Q: The target is the bacterial transcriptional regulator MntR: MEDVWKQFEENNITHSAAHHILAVKDLRESRGYARVTDVAKYLNITTGSASTNLKNLKNKGLVIEDDNRFLALSTEGRSLAEAVLLRKQLFFQFLIDVLGVSPEQAEIDACKTEHLISGETAGKLQKFLSQFKQAA

The starting design is an 83-residue minibinder: QTVEELIEEAKKYGRLAGEALRKSGKFSDDIREMFDEKNLFFSMIEAAYNKYVGKGLSEEALDFFSAILRDVIFFRKAVLALQ

Predicted structure:
């Protein structure tokens, strides 16, 4: 059997990875620092779960820990966080403009699906939305 | 392969993957959650396509619909490969 799941995993960020990256970003921006326990509280998960996920992100070079045990996003991690947020914004706009979904529900649905859109698909969505606005 | 053909293919693999998930206890909660998320995603994409297909779709729209439907199909095939 072809290992289709491995190919899928290579091309996609998981829901958990996306949320941990965004939690570090948000905590750093809001209070200036982020520790493992802060991320666990932010995401409403156990400290052990947050520690495991953050260790994986550190191993991938997306999260770094300074001498004071404070977490930050690497350059690559910041780029990924920005890509995830852009994908959320694009899909949010699609739900409002194309489907007519209420802003409140579109925010919920975009948050649930932001990690599911590949970079290639996000690029095509961006082009579609720009052409759609001009035609409207 | 047309967008309509991709929609039918996605529906076929949606039924097959859904059946595999219901019959097996070995799929993780992450896979089940992603399947449900992709189902919501597919329904929104099909609704958008059906709303605008009769009005003429740009090349960019067709490219987007095709790309996202292939992503959905790929995931559903991946679920079947794990059963």
């Amino acid at each position: 059997m072809e290992d289709v799941w491995k190919q899928f995993e290579e091309n996609n960020i998981t829901h958990s990875a996306a949320h941990h990256i965004l939690a570090v970003k948000d905590l750093r921006e809001s209070r200036g620092y982020a520790r493992v326990t802060d991320v666990a509280k932010y995401l409403n998960i156990t400290t052990g779960s947050a520690s495991t996920n953050l260790k994986n992100l550190k191993n991938k070079g997306l999260v770094i820990e300074d001498d004071n045990r404070f977490l930050a996003l690497s350059t690559e991690g910041r780029s990924l966080a920005e890509a995830v947020l852009l994908r959320k914004q694009l899909f949010f706009q699609f739900l409002i403009d194309v489907l007519g979904v209420s802003p409140e529900q579109a925010e919920i649905d975009a948050c649930k699906t932001e990690h599911l859109i590949s970079g290639e698909t996000a690029g095509k969505l961006q082009k579609f939305l720009s052409q759609f606005k001009q035609a409207a | 392969q047309t967008v309509e053909e991709l929609i039918e293919e996605a529906k076929k693999y949606g039924r097959l993957a859904g059946e595999a998930l219901r019959k097996s206890g070995k799929f993780s909660d992450d896979i089940r959650e992603m399947f449900d998320e992709k189902n919501l995603f597919f329904s929104m994409i099909e609704a958008a396509y059906n709303k605008y297909v009769g009005k003429g779709l740009s090349e960019e729209a067709l490219d987007f619909f095709s790309a996202i439907l292939r992503d959905v199909i790929f995931f559903r095939k991946a679920v079947l490969a794990l059963q």

Where do they meet?

A: The binder's second and third helices cover a largely hydrophobic surface that includes target Phe91, Phe94, Leu116 and Phe128, with target Trp5 and Phe8 toward one end. All structures and binding outcomes here are computed, not measured.

Q: Suppose I introduce Glu33Ala, Phe64Met and Ala67Glu into the binder. What happens to binding?

A: Predicted binding falls sharply, and no reliable complex emerges. Binder Phe64 normally sits among target Phe94, Thr121, Lys124, Leu125 and Phe128. Losing its ring is a plausible cause, though the other two substitutions may contribute.

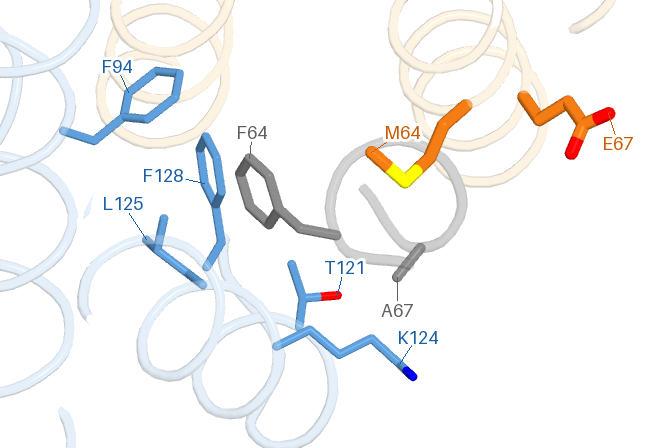
Phe64Met and Ala67Glu overlaid on the earlier pose near target Phe94, Lys124 and Phe128, with old side chains gray, new ones orange and target residues blue. These views use one predicted model apiece and draw its polar contacts as dashes; the text follows the consensus of the predictions, so the two can differ.

Q: Do Glu33Gln, Phe41Leu and Ile68Ala together help or harm?

A: They help, by prediction, and this variant becomes the running best. In helix 2, Leu41 keeps the phenylalanine's contacts with target Phe91 and Ile117 and trades Thr113 for Leu116, while binder Leu40 and Met44 take up target Thr113. Gln33 has no lasting contact, and Ala68 only grazes target Thr121, where isoleucine packed. Smaller side chains may let the helices settle differently, but no single substitution can be credited.

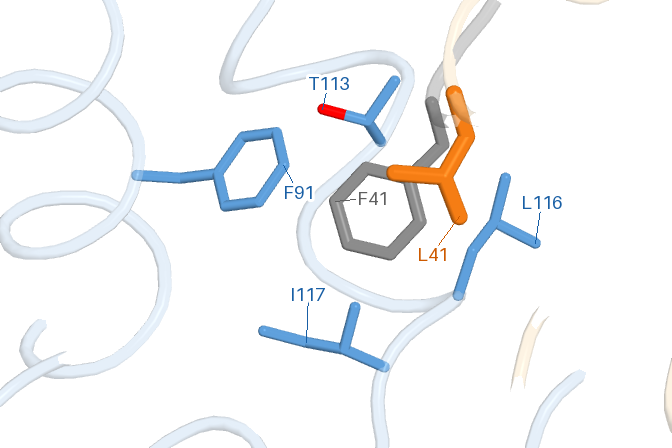
Phe41Leu beside target Phe91, Thr113, Leu116 and Ile117.

Q: Would skipping Ile7Trp, Ala48Ile and Ala67Trp mean missing a better binder?

A: No, expected binding declines steeply, with no credible pose. In the running best, Ile7 in helix 1 meets target Val4 and Trp5, Ala48 meets target Phe94 and Leu99, and Ala67 meets target Thr121. Enlarging all three probably crowds the interface.

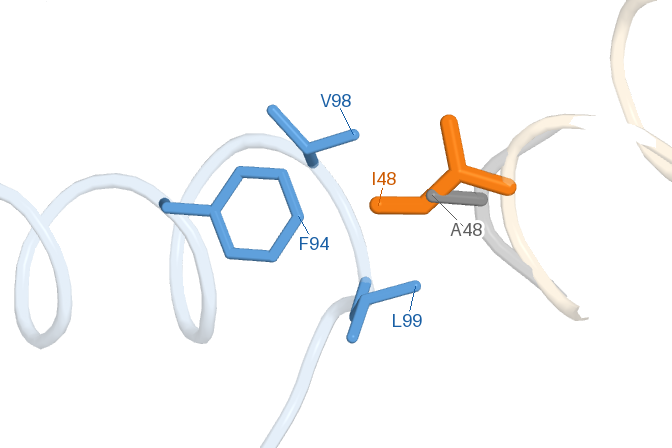
Ala48Ile beside target Phe94, Val98 and Leu99.

Q: Is the combination of Met44Ile, Ala48Asn and Glu60Leu favourable or unfavourable?

A: Strongly unfavourable in the prediction, which cannot place the binder reliably. Flexible Met44 reaches target Phe91, Leu95 and Leu99, and branched isoleucine may fit less well. Asn48 brings a polar group to a hydrophobic patch, and Leu60 cannot make glutamate's hydrogen bond to target Gln131. Any of these could matter.

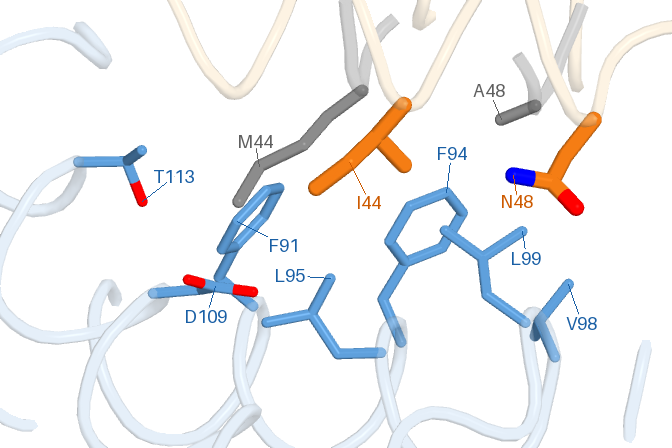
Met44Ile and Ala48Asn near target Phe91, Phe94, Leu95 and Leu99.

Q: Is binding gained or reduced with Phe74Tyr?

A: Neither; computed binding is about unchanged, so phenylalanine stays. This helix 3 residue has no persistent target contact in the running best, and tyrosine merely brushes target Phe8.

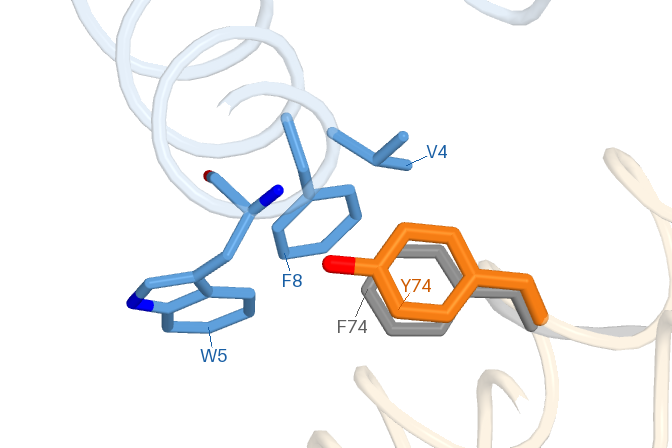
Phe74Tyr near target Val4, Trp5 and Phe8.

Q: Does Phe64Arg weaken or strengthen the association?

A: It greatly weakens the modelled association, leaving no dependable pose. This substitution isolates position 64, and the likely problem is a charged group replacing a ring nestled against target Phe94, Leu125 and Phe128.

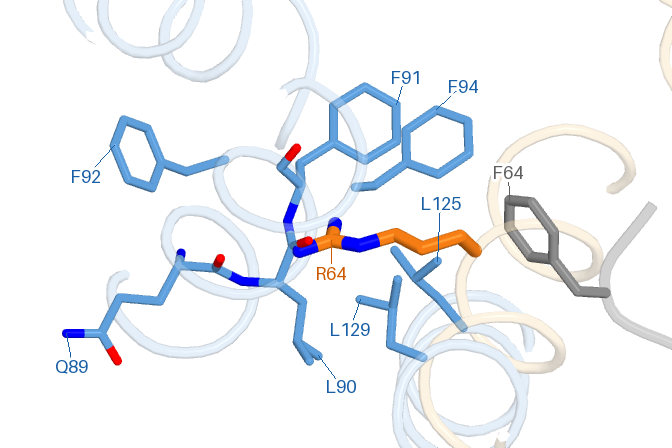
Phe64Arg overlaid on the earlier pose, with target Leu90, Phe91, Phe94 and Leu125.

Q: What happens if I introduce Ala81Leu?

A: Predicted binding stays put, and alanine remains. Near the end of helix 3, neither side chain holds a target contact in this design, so the extra bulk seems to go unused.

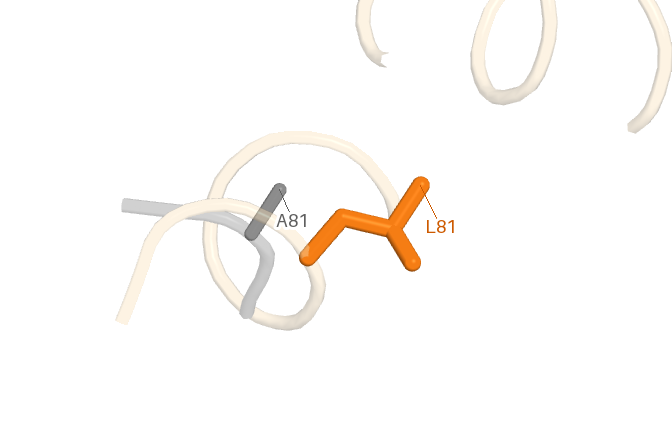
Ala81Leu, with no target residue close enough to draw.

Q: Tell me plainly whether Ala48Trp, Asp71Ser and Val79Asp help or harm.

A: They harm predicted binding badly, and the pose becomes uncertain. Tryptophan may not fit where Ala48 faces target Phe94. Serine may be too short to keep Asp71's hydrogen bonds to target Ser118 and Thr121, and Asp79 puts a charge near target Phe8. Their effects cannot be separated.

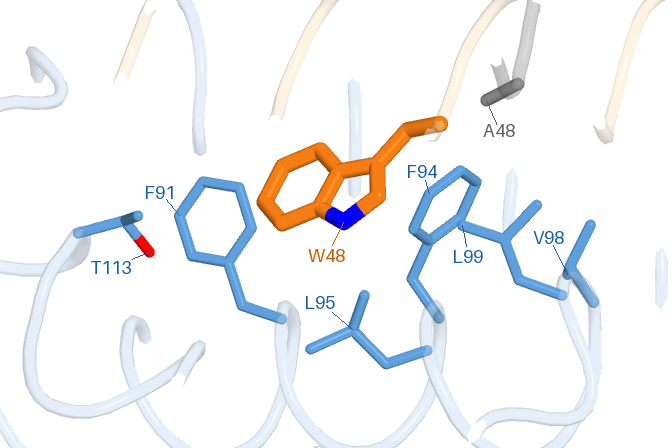
Ala48Trp near target Phe91, Phe94, Val98 and Leu99.

Q: If I leave out Phe64Asn with Phe75Leu, do I miss a better binder?

A: No, computed binding is far poorer, without a convincing complex. Two rings disappear from helix 3, including Phe75, which lies against target Phe8 and Leu116. The result fits a need for Phe64 but says little about Leu75 alone.

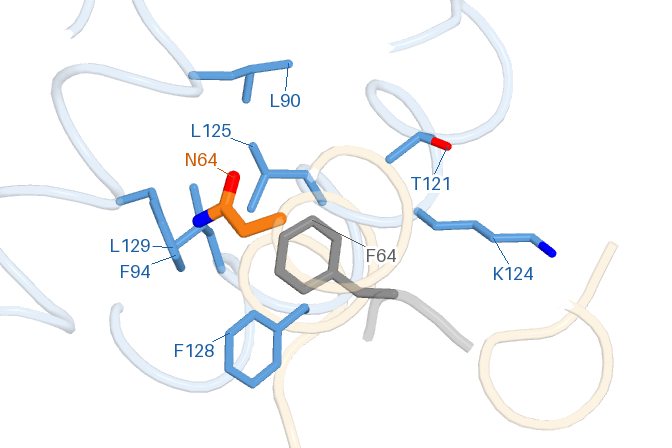
Phe64Asn overlaid on the earlier pose near target Phe94, Leu125 and Phe128.

Q: Is Asp71Gln with Leu82Ile favourable or unfavourable?

A: Very unfavourable, by prediction, with no trustworthy pose. Asp71 hydrogen-bonds to target Thr121 and to both backbone and side chain of target Ser118, while Leu82 rests on target Trp5. Longer, neutral glutamine may disrupt that polar network, although isoleucine could share the blame.

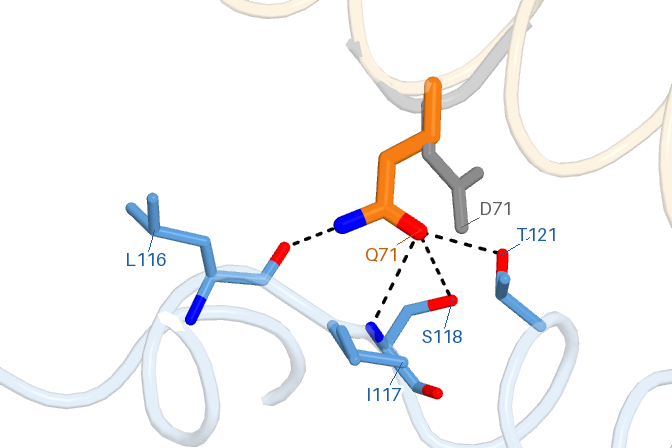
Asp71Gln near target Ser118 and Thr121.

Q: Is binding gained or reduced with Tyr52Trp and Phe74Tyr?

A: Neither, in the model, so both are left behind. Binder position 52 keeps target Phe132 and exchanges Phe128 for Val98, apparently an even trade of hydrophobic contacts. Tyr74 finds no regular partner.

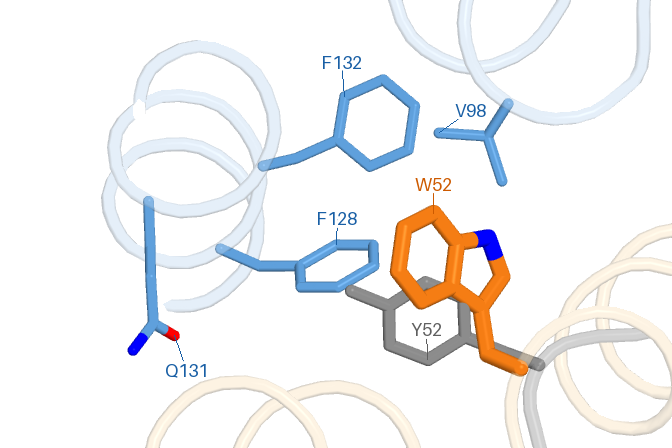
Tyr52Trp beside target Val98, Phe128 and Phe132.

Q: Does Ala67His weaken or strengthen the association?

A: It is expected to do neither, and alanine stays. Where alanine touches only target Thr121, histidine also reaches target Lys124 and hydrogen-bonds to target Glu120. Binder Asp63 gains a salt bridge to target Lys124 too. These contacts do not explain the lack of improvement.

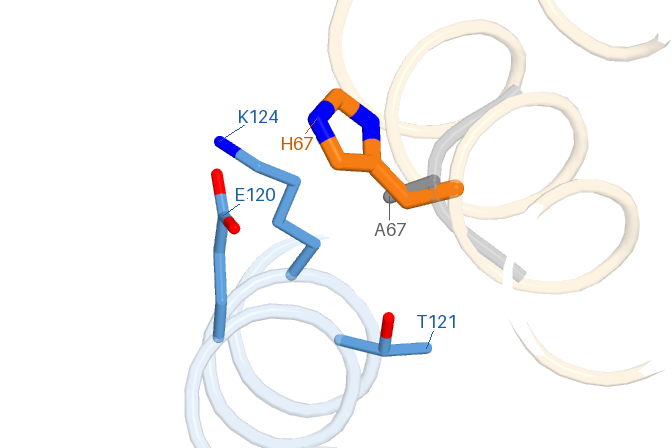
Ala67His beside target Glu120, Thr121 and Lys124.

Q: What happens to binding with Ala61Ser and Leu82Gly?

A: Predicted binding increases, and both join the running best. Ser61 lies against target Phe128 as alanine did, while Gly82 gives up most of leucine's contact with target Trp5. Elsewhere, binder Asp30, Ile31 and Gln33 pick up target Thr14, Trp5 and His15 respectively, but other contacts go, including binder Arg70's salt bridge to target Glu120. The cause of the gain is unclear.

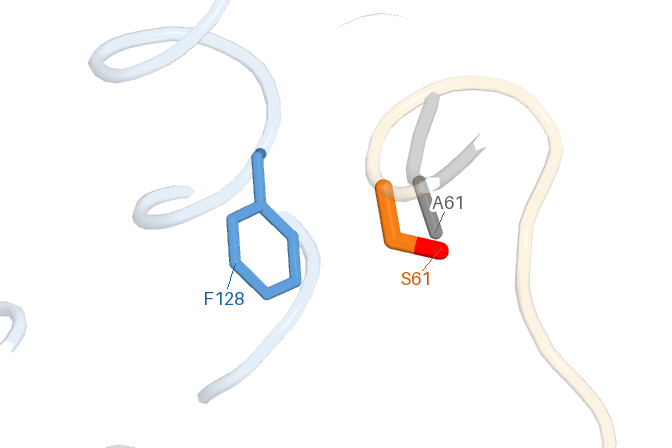
Ala61Ser beside target Phe128.

Q: Do Phe65Asp and Ala78Ser help or harm?

A: They harm modelled binding severely, and no clear pose remains. Phe65 leans on target Phe128, a poor partner for a carboxylate, whereas Ala78 only skims target Val4, Trp5 and Phe8. That makes Asp65 the likelier cause, without proving it.

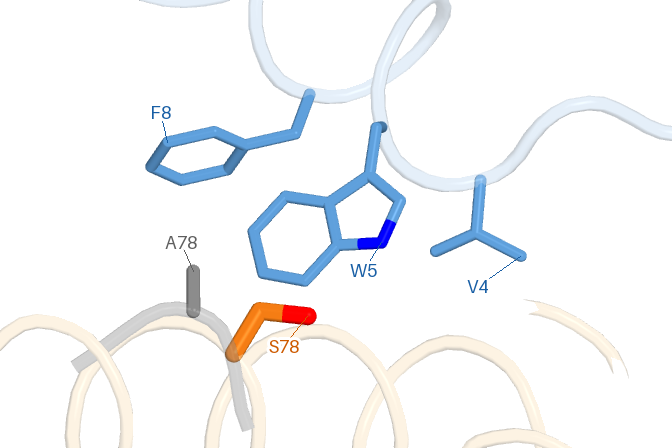
Ala78Ser near target Val4, Trp5 and Phe8.

Q: Would skipping Lys38Tyr mean missing a better binder?

A: Yes, it is predicted to bind better and becomes the running best. In helix 2, tyrosine preserves lysine's packing against target Leu116 and its hydrogen bond to that residue's backbone, and adds contact with target Phe8. A ring tipped with a hydroxyl plausibly suits this spot, where hydrophobic side chains border an available backbone group.

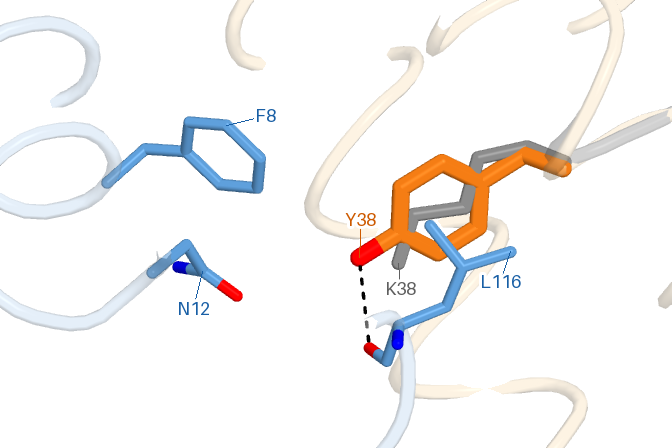
Lys38Tyr beside target Phe8, Asn12 and Leu116.

Q: Is Tyr38Ile with Ala68Leu favourable or unfavourable?

A: Strongly unfavourable for computed binding. Ile38 still touches target Leu116 but loses the backbone hydrogen bond and target Phe8. Leu68 now presses on target Thr121, which binder Phe64 no longer reaches. Both the missing tyrosine and the added bulk could contribute.

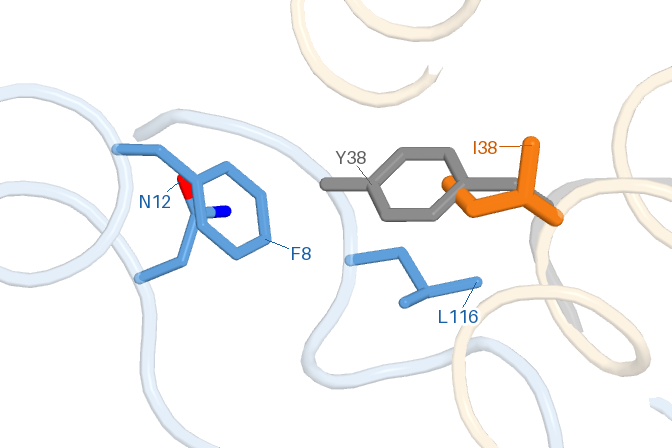
Tyr38Ile beside target Phe8, Asn12 and Leu116.

Q: Does Val79Ile weaken or strengthen the association?

A: Neither, by prediction, so valine stays. Isoleucine turns a glancing contact with target Trp5 into fuller packing, with no evident benefit.

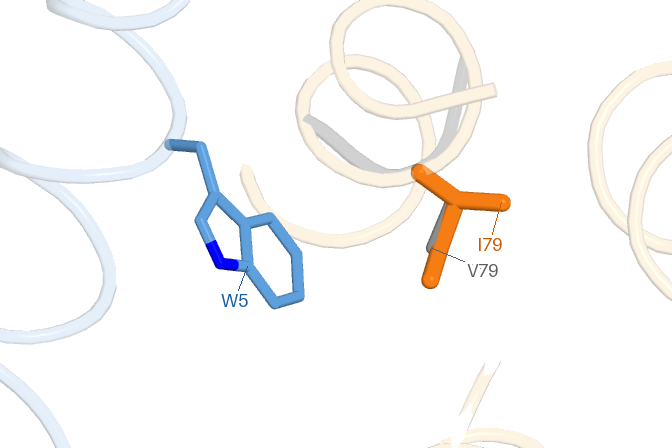
Val79Ile beside target Trp5.

Q: Which design is best overall?

A: The one carrying Glu33Gln, Lys38Tyr, Phe41Leu, Ala61Ser, Ile68Ala and Leu82Gly. It is predicted to bind far better than the start, with a confidently modelled interface.

Its sequence is: QTVEELIEEAKKYGRLAGEALRKSGKFSDDIRQMFDEYNLLFSMIEAAYNKYVGKGLSEESLDFFSAALRDVIFFRKAVLAGQ

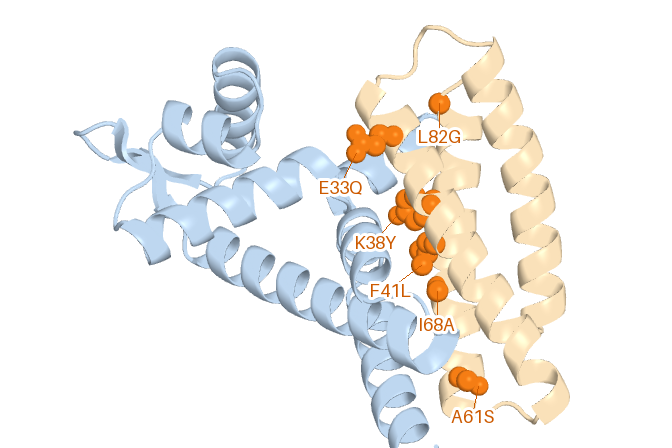
The whole final complex, with the target pale blue, the binder pale orange and side chains that differ from the start as orange spheres.

Q: What does this target want from a binder?

A: The predictions favour a hydrophobic core edged with hydrogen bonds. Single substitutions give the clearest support to binder Phe64, against target Phe94, Leu125 and Phe128, and to binder Tyr38, which bridges target Phe8 and Leu116. Combined substitutions suggest, less firmly, that the binder should keep hydrophobic Leu41, Met44, Phe65 and Phe75, small residues at 48 and 68, and Asp71 facing target Ser118 and Thr121.

They argue against charged or polar replacements for the core rings and against extra bulk at binder position 48. Added contact alone is not enough, since His67 and Ile79 each touch more of the target without improving predicted binding.